# Substitutions in a nanobody against a CRM domain protein

The target was a CRM domain-containing protein from the FCB group of bacteria, possibly one domain of a longer chain: MSDLTSKQRAHLRGLAHPLKPTVHIGKEGVTDAAVDNLLETLAGSELVKVRVLEAAPQSAKATAHALAAKVADAVVIQVMGRNVTLYRPDPDEPEIRLPR

The starting binder was a nanobody (VHH): QVQLVETGGGLVQTGGSLRLSCKASGRSIKLYELGWFRQAPGKERDFVAKIKGSGGRITYADSVKGRFTISRDNASNMVYLLMNNLKPEDTAVYYCAAKPIRLLRRFRPENLDYWGQGTQVTVSS

Co-folded model of the target and the binder:
């Protein structure tokens, strides 16, 4: 788990608030295809919002943990309702500056 | 898992252009960060350019910005390096390299598991 401070997590939640979900988890759950789709999305943006549809076999919280376990260094920032926010910083050229 | 083969090198005069191609096989490049390095005689492999995902960020070394363009074609599993306004200091063996995007590591030679054989680019004065 990444060692993000409370201030840094709050900053990321603020950035995530206006984001639309770009990854959806449906009745098939966290499949290899879903993980690949998440990875492709994270390659384009350090902060991604995932929608866990009602048909999904697991709760939004359980789904968040499953996704984070399969995507190295991805951090669950927030689970709000059926929305999960994941953060994965670019090690070479970070887009998001975290407060100190 | 992924095999990389470079083509398109050759001899060109200063100010000329070349396009390098990197054919990937075995795996889809959609799930890889790919790029180019170059190695002049007696020197370390130097970063040239990289590209992430189909709509991902492109990064260039300062020495090639504005002259080189990296691109990818996921349908043909190809990565390209268009080199314009070539200079003698661009002379090197150019390598295509890749790492899975699943691995969160810097795009540096010591972290890249997949390399092509290299293609020679020689720029005459």
């Amino acid at each position: 788990m990444s060692d993000l401070t409370s201030k840094q997590r709050a900053h990321l939640r603020g950035l995530a608030h206006p984001l639309k979900p770009t990854v959806h988890i449906g009745k098939e759950g966290v499949t290899d295809a879903a993980v690949d789709n998440l990875l492709e999305t994270l390659a384009g943006s350090e902060l991604v919002k995932v929608r866990v549809l009602e048909a999904a076999p697991q709760s939004a919280k359980a789904t968040a943990h499953a996704l984070a376990a399969k995507v190295a260094d991805a951090v669950v920032i927030q689970v709000m309702g059926r929305n999960v926010t994941l953060y994965r910083p670019d090690p070479d050229e970070p887009e998001i500056r975290l407060p100190r | 898992q992924v095999q990389l083969v470079e083509t398109g090198g050759g001899l060109v005069q200063t100010g000329g252009s070349l396009r390098l191609s990197c054919k990937a096989s075995g795996r889809s490049i959609k799930l890889y960060e790919l790029g180019w390095f170059r190695q002049a005689p007696g020197k370390e492999r130097d970063f040239v350019a990289k590209i992430k995902g189909s709509g991902g960020r492109i990064t260039y070394a300062d020495s090639v910005k504005g002259r080189f363009t990296i691109s990818r074609d996921n349908a043909s599993n190809m990565v390209y390096l268009l080199m314009n306004n070539l200079k003698p200091e661009d002379t090197a063996v150019y390598y295509c390299a890749a790492k899975p995007i699943r691995l969160l590591r810097r795009f540096r030679p010591e972290n890249l598991d997949y390399w092509g054989q290299g293609t020679q680019v020689t720029v005459s004065s």

The site combined a helical face of the target, bearing Asp36, Leu39, Glu40 and Ala43, with loops around Asp73 and from Arg88 to Glu95. The latter loop was strongly acidic. The nanobody's three binding loops, CDR1 to CDR3, all reached the site: CDR1 met the helix, while CDR2 and CDR3 spanned helix and acidic loop.

Every structure and binding effect described here was predicted by computation, not measured. Numbering runs sequentially along each chain rather than following an antibody scheme. Each step was compared with the parent sequence, the best design up to that point.

## Step 1: p.Ile101Gln

With p.Ile101Gln in CDR3, predicted affinity fell sharply. Isoleucine had rested against target Leu39 while its backbone hydrogen-bonded to target Arg88. The variant could not be placed reliably, but a polar amide probably suited that hydrophobic neighbour poorly.

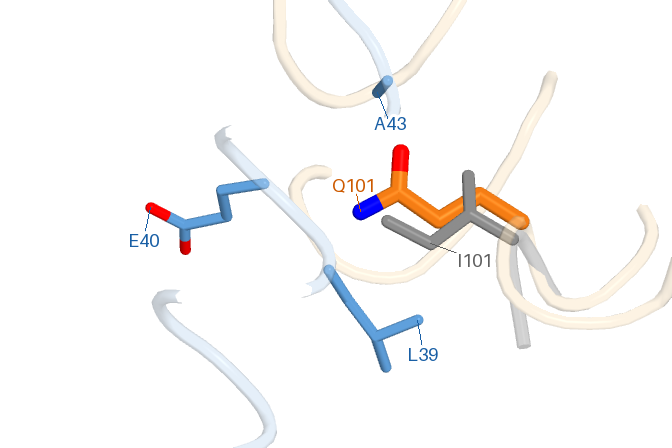
The p.Ile101Gln substitution, with the old side chain gray, the new one orange, and target Leu39, Glu40 and Ala43 blue. Here and below, any dashes link polar atoms that lie close in one sampled model; only those that persist from model to model count as bonds in the text.

## Step 2: p.Arg57Lys

The CDR2 substitution p.Arg57Lys was predicted to be tolerated, without clear gain. Lysine kept the salt bridges to target Asp90 and Glu95 and the hydrogen bond to the Glu93 backbone, suggesting that either positive side chain would serve. The parent sequence kept arginine.

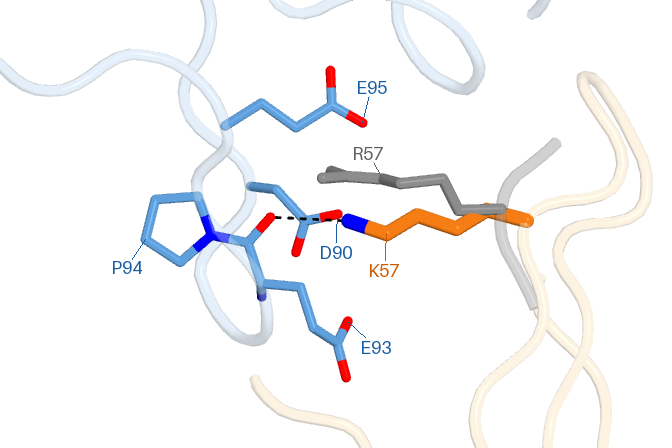
Binder p.Arg57Lys beside target Asp90, Glu93 and Glu95.

## Step 3: p.Leu104Ile

The CDR3 variant p.Leu104Ile was inferior by the score. Leucine had lain against target Asp73, Arg88 and Pro91. Isoleucine branches closer to the backbone and may have fitted less comfortably, though no dependable pose emerged to show this.

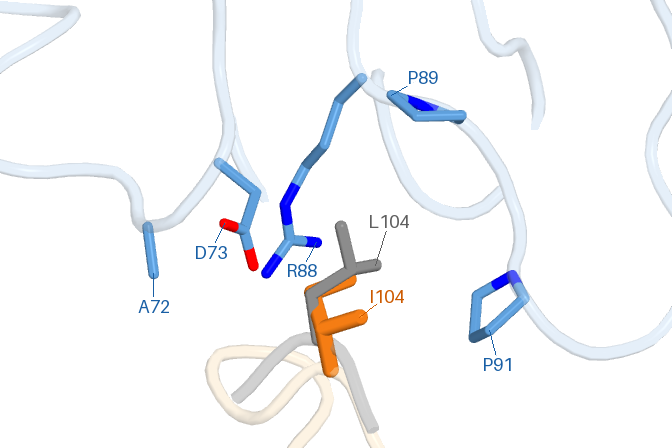
Binder p.Leu104Ile near target Asp73, Arg88 and Pro91.

## Step 4: p.Ile101Trp

In CDR3, p.Ile101Trp was predicted to be very damaging. The variant's placement was uncertain. Tryptophan is hydrophobic too, but its double ring may have been too large for isoleucine's space beside target Leu39.

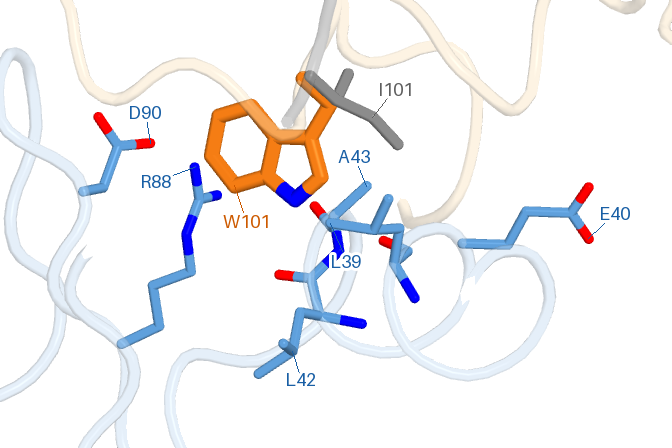
Binder p.Ile101Trp with target Leu39, Ala43 and Arg88.

## Step 5: p.Phe107Asn

Predicted affinity decreased greatly with p.Phe107Asn in CDR3. Phenylalanine's contact was a backbone hydrogen bond to target Asp92, which asparagine could in principle also make, so the contacts did not explain the loss. The variant had no trustworthy pose; perhaps the ring had supported the loop's shape.

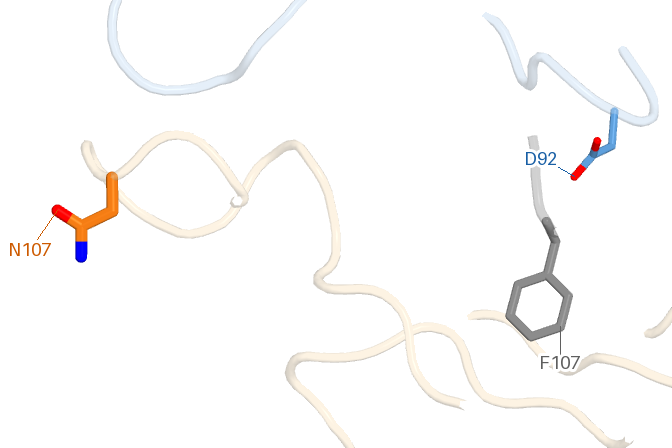
The p.Phe107Asn variant laid onto the parent's pose, beside target Asp92.

## Step 6: p.Ile101Met, p.Arg102Tyr and p.Leu104Lys

Together, p.Ile101Met, p.Arg102Tyr and p.Leu104Lys were predicted to be very harmful. These CDR3 changes removed the charge with which binder Arg102 had paired with target Asp36, and replaced side chains resting on target Leu39, Asp73, Arg88 and Pro91. No reliable complex emerged, and no single substitution could be blamed.

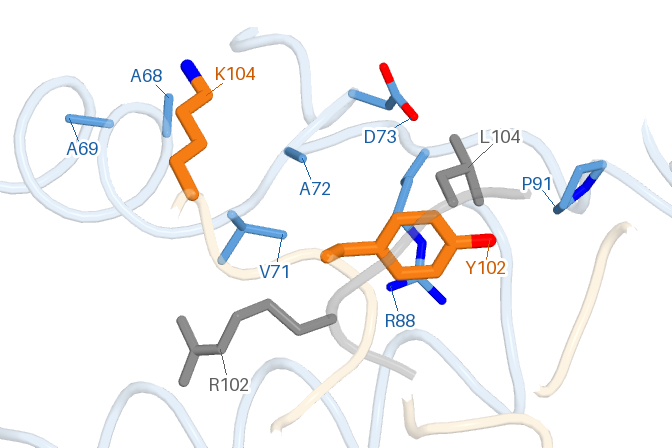
Binder p.Arg102Tyr and p.Leu104Lys near target Ala72, Asp73, Arg88 and Pro91.

## Step 7: p.Leu31Lys

Predicted affinity fell with p.Leu31Lys in CDR1. Leucine had leaned on target Asp36 and Glu40. Lysine might seem a natural partner for two acids, but exposed salt bridges often barely repay the cost of displacing water. With the variant's pose uncertain, lost packing was only a possible cause.

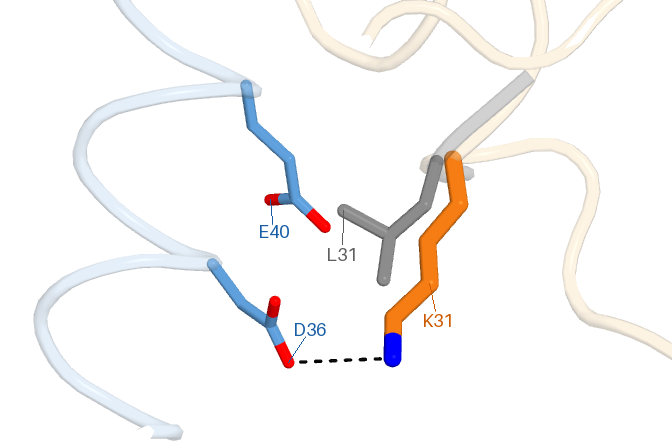
Binder p.Leu31Lys beside target Asp36 and Glu40.

## Step 8: p.Ile101Leu

Predicted affinity rose with p.Ile101Leu in CDR3. The backbone hydrogen bond to target Arg88 persisted, while the side chain's contact shifted from target Leu39 to Ala43. Leucine has isoleucine's size and hydrophobicity, so its different branching probably fitted the helix better. This variant became the parent sequence.

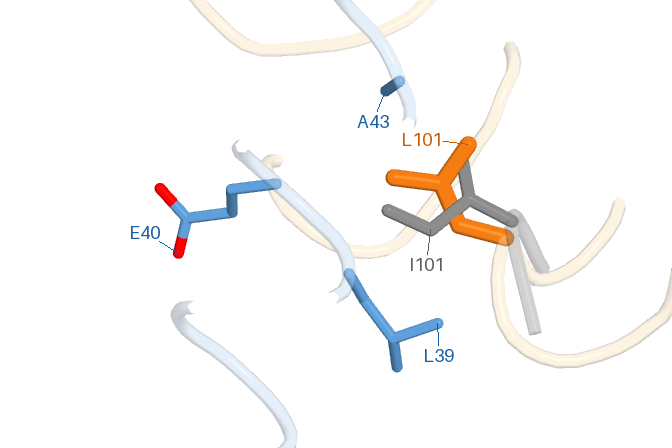
Binder p.Ile101Leu with target Leu39, Glu40 and Ala43.

## Step 9: p.Lys52Met

The CDR2 substitution p.Lys52Met was predicted to be harmful. Methionine preserved the contact with target Ala43 but lost the salt bridge to Asp90. Because the two side chains are similar in shape, the missing charge was the likely cause.

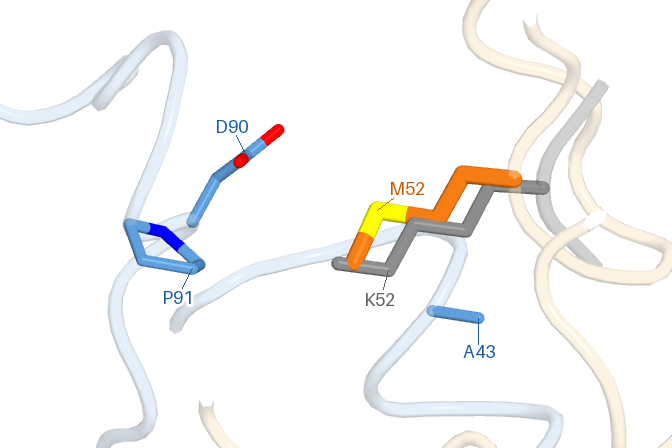
Binder p.Lys52Met near target Ala43, Asp90 and Pro91.

## Step 10: p.Leu104Asn

With p.Leu104Asn in CDR3, predicted affinity increased greatly. Asparagine retained the packing against target Asp73, Arg88 and Pro91 and added hydrogen bonds to Asp73 and the Pro89 backbone. Binder Leu101 also gained contact with target Leu39. The amide apparently satisfied polar groups that leucine could only cover, and it was carried forward.

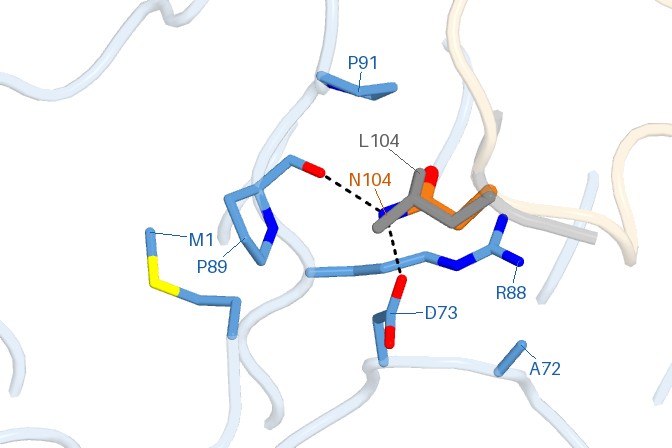
Binder p.Leu104Asn among target Asp73, Arg88, Pro89 and Pro91.

## Step 11: p.Asn104Asp

At the same position, p.Asn104Asp was inferior by the score. Aspartate still nestled against the target but lost both hydrogen bonds and brought a negative charge close to target Asp73. With shape nearly unchanged, repulsion and the missing hydrogen-bond donor were plausible causes.

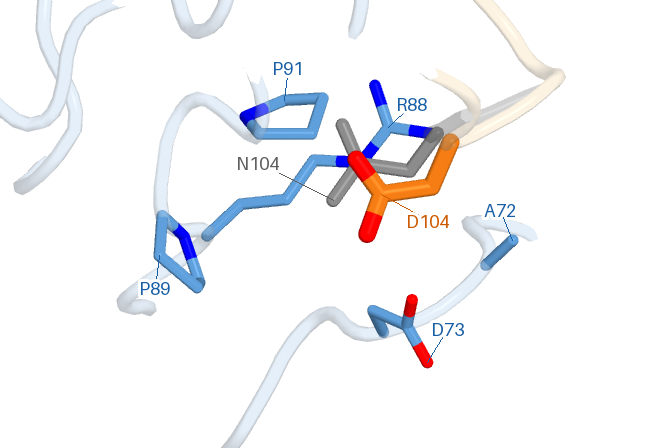
Binder p.Asn104Asp among target Ala72, Asp73, Arg88, Pro89 and Pro91.

## Step 12: p.Arg57Lys

Tried in the current parent sequence, p.Arg57Lys left predicted affinity essentially unchanged. The CDR2 salt bridges to target Asp90 and Glu95 again survived, although binder Arg102 lost contact with target Leu39. The substitution was not adopted here.

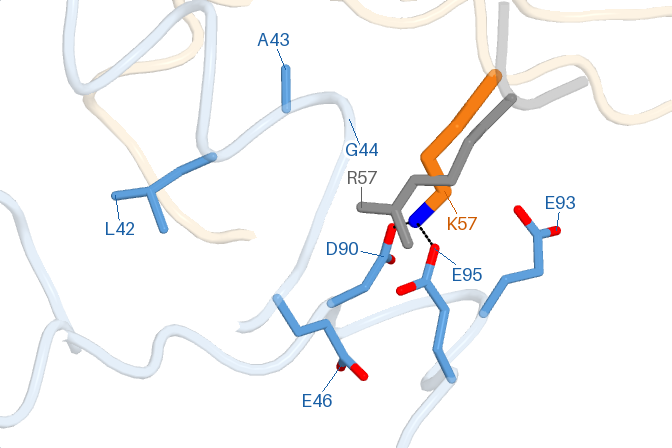
Binder p.Arg57Lys with target Asp90, Glu93 and Glu95.

## Step 13: p.Lys50Ser, p.Gly53Tyr and p.Arg106Leu

Combining p.Lys50Ser and p.Gly53Tyr in CDR2 with p.Arg106Leu in CDR3 was predicted to be severely damaging. Binder Lys50 and Arg106 had both formed salt bridges to target Asp92, and both bridges vanished, as did binder Leu101's contact with target Leu39. Tyrosine settled on target Ala43 and Gly44, and binder Lys30 gained a bridge to target Glu40. Losing the charges around Asp92 may have outweighed those gains, but no substitution was tested alone.

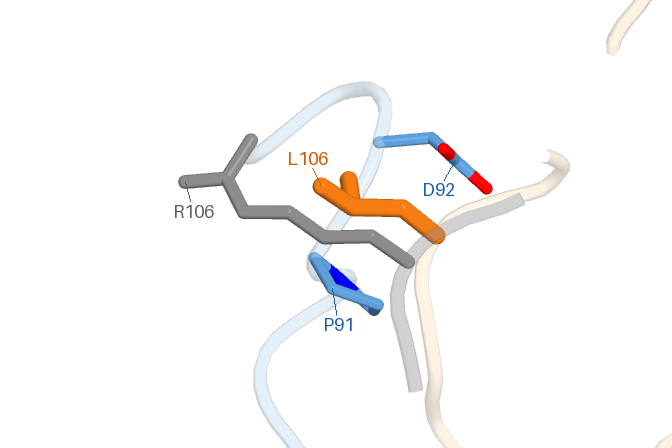
Binder p.Arg106Leu beside target Pro91 and Asp92.

## Step 14: p.Leu103Phe

In CDR3, p.Leu103Phe was predicted to be harmless but no improvement. Both side chains only grazed target Arg88, which probably explained the indifference. Leucine stayed.

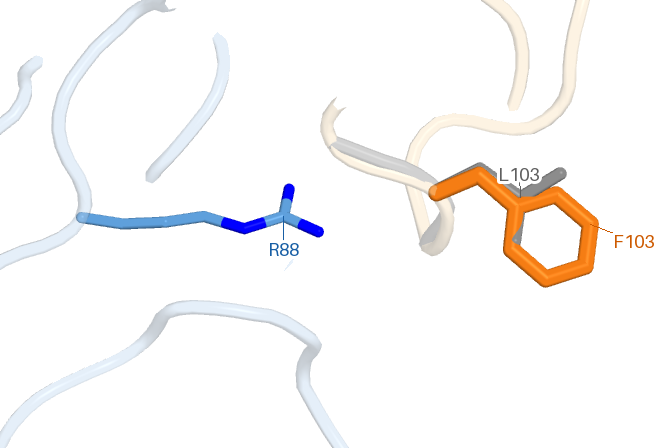
Binder p.Leu103Phe near target Arg88.

## Step 15: p.Leu101Asn

The CDR3 variant p.Leu101Asn was far inferior by the score. Its backbone still bonded to target Arg88, but the packing against Leu39 and Ala43 disappeared. As with glutamine, an amide seemed a poor match for this nonpolar patch.

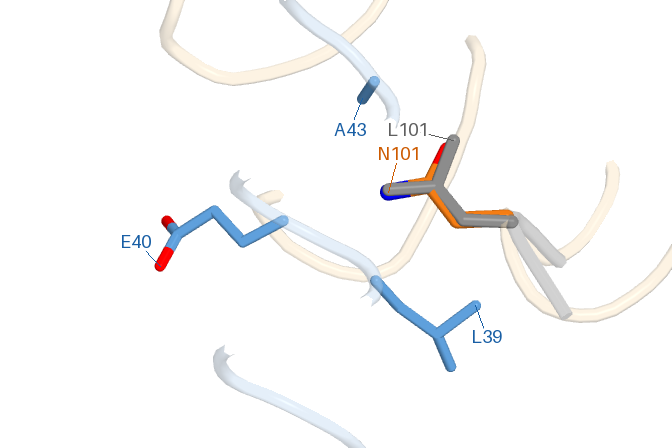
Binder p.Leu101Asn with target Leu39, Glu40 and Ala43.

## Step 16: p.Leu31Ile, p.Gly53Phe and p.Leu103Phe

Predicted affinity held about steady with p.Leu31Ile, p.Gly53Phe and p.Leu103Phe, one in each CDR. Binder Ile31 kept the contact with target Asp36, binder Phe53 lay against target Ala43 and Gly44, and binder Phe103 merely brushed target Arg88. The added contact brought no net benefit, and none of the three was retained.

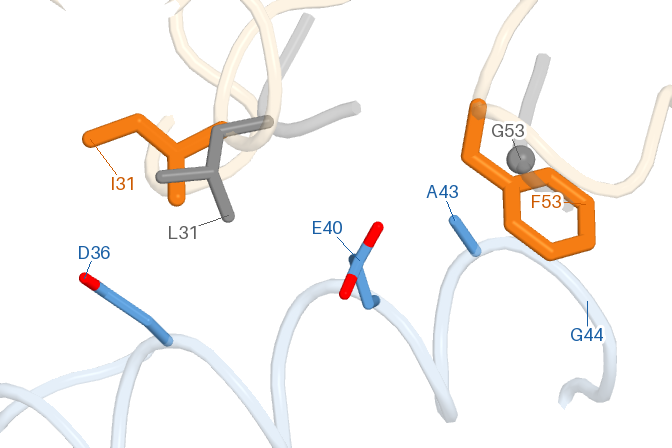
Binder p.Gly53Phe and p.Leu31Ile with target Asp36, Glu40, Ala43 and Gly44.

## Step 17: p.Leu101Arg

With p.Leu101Arg in CDR3, predicted affinity fell steeply. Arginine touched target Leu39 and hydrogen-bonded to its backbone, but gave up Ala43, while binder Leu31 lost contact with target Asp36. The new bond probably could not repay placing a long, charged side chain against a hydrophobic surface.

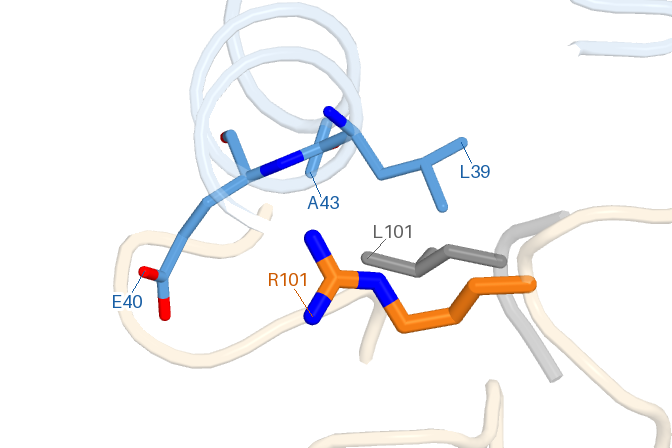
Binder p.Leu101Arg beside target Leu39, Glu40 and Ala43.

## Step 18: p.Gly56Asp, p.Arg57Lys and p.Arg102Ile

The combination of p.Gly56Asp and p.Arg57Lys in CDR2 with p.Arg102Ile in CDR3 was predicted to be advantageous. Binder Asp56, like the glycine, made no lasting target contact. Binder Lys57 kept both salt bridges and added a hydrogen bond to the target Glu93 backbone. Binder Ile102 preserved the packing on target Leu39 and the backbone bond to Arg88, suggesting that this position did not need a charge.

Elsewhere, binder Ser54 exchanged its hydrogen bond to target Glu40 for one between their backbones, and binder Asn104 lost its bond to target Asp73. The gain could not be assigned to one substitution, although p.Arg57Lys alone had been neutral. All three were carried forward.

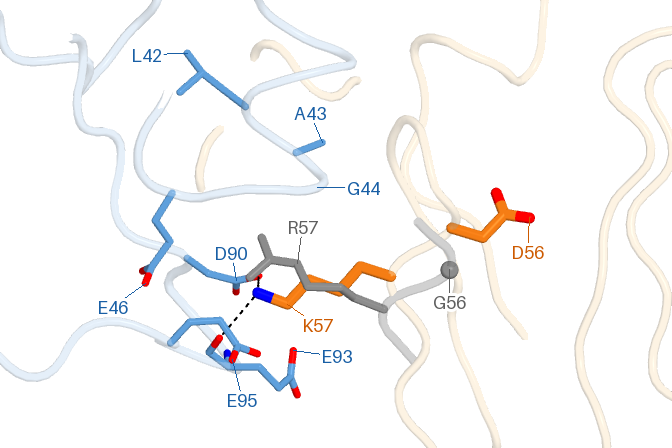
Binder p.Arg57Lys and p.Gly56Asp with target Ala43, Asp90, Glu93 and Glu95.

## Step 19: p.Lys52Phe

Predicted affinity decreased sharply with p.Lys52Phe in CDR2. Like methionine, phenylalanine touched target Ala43 but could not pair with Asp90. Binder Lys50 also lost its packing on target Asp92 and its bridge to Glu93, and binder Ser54 lost its backbone bond to target Glu40. Beyond removing a charge, the ring may have displaced its neighbours.

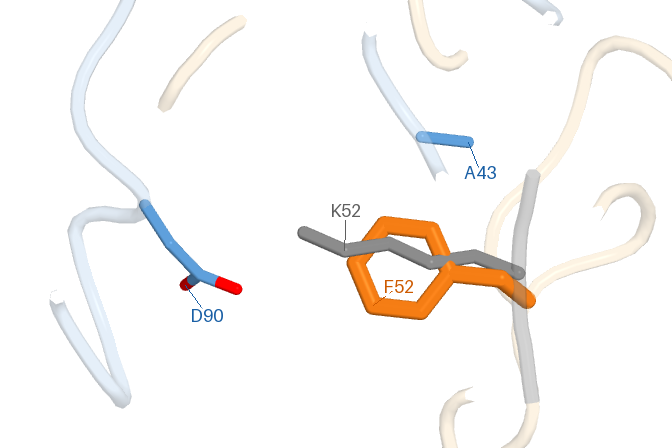
Binder p.Lys52Phe beside target Ala43 and Asp90.

## The final design

The best design came from step 18 and was far superior to the start by the score, with a confidently modelled interface. It carried p.Gly56Asp, p.Arg57Lys, p.Ile101Leu, p.Arg102Ile and p.Leu104Asn.

Final sequence: QVQLVETGGGLVQTGGSLRLSCKASGRSIKLYELGWFRQAPGKERDFVAKIKGSGDKITYADSVKGRFTISRDNASNMVYLLMNNLKPEDTAVYYCAAKPLILNRRFRPENLDYWGQGTQVTVSS

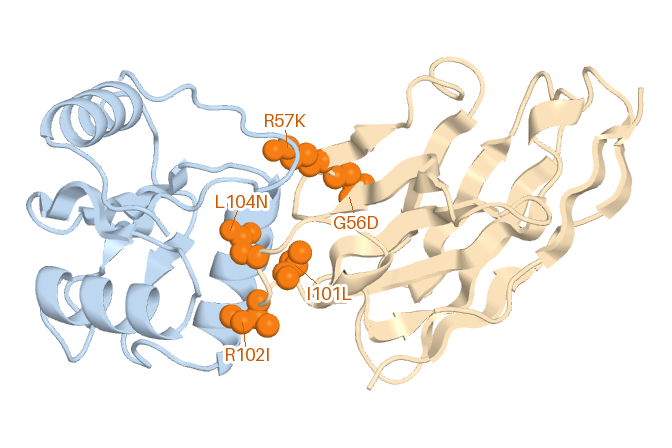
The final complex, with the target pale blue, the binder pale orange and side chains that differ from the start as orange spheres.

## What this target wants from a binder

The predictions favored a CDR3 held to target Arg88 by the backbones of binder residues 101 and 102. At 101, facing target Leu39 and Ala43, leucine did best, while amides, arginine and tryptophan were strongly disfavored. Position 102 accepted isoleucine. At 104 the preference was for asparagine, a neutral donor able to reach the target Pro89 backbone, over aliphatic or acidic side chains.

Along the target's acidic loop, the predictions favored positive charge: lysine at binder position 52 for target Asp90, and lysine or arginine at 57 for Asp90 and Glu95. Binder Lys50 and Arg106, beside target Asp92, also appeared worth keeping, though they were changed only in combination.

Binder Phe107 and an aliphatic residue at 31 were best preserved, for less certain reasons, while aromatic rings at 53 and 103 offered no evident benefit. The changes to avoid were those that stripped positive charge from beside the acidic loop, set an acid against target Asp73, or put a polar or bulky side chain at binder position 101.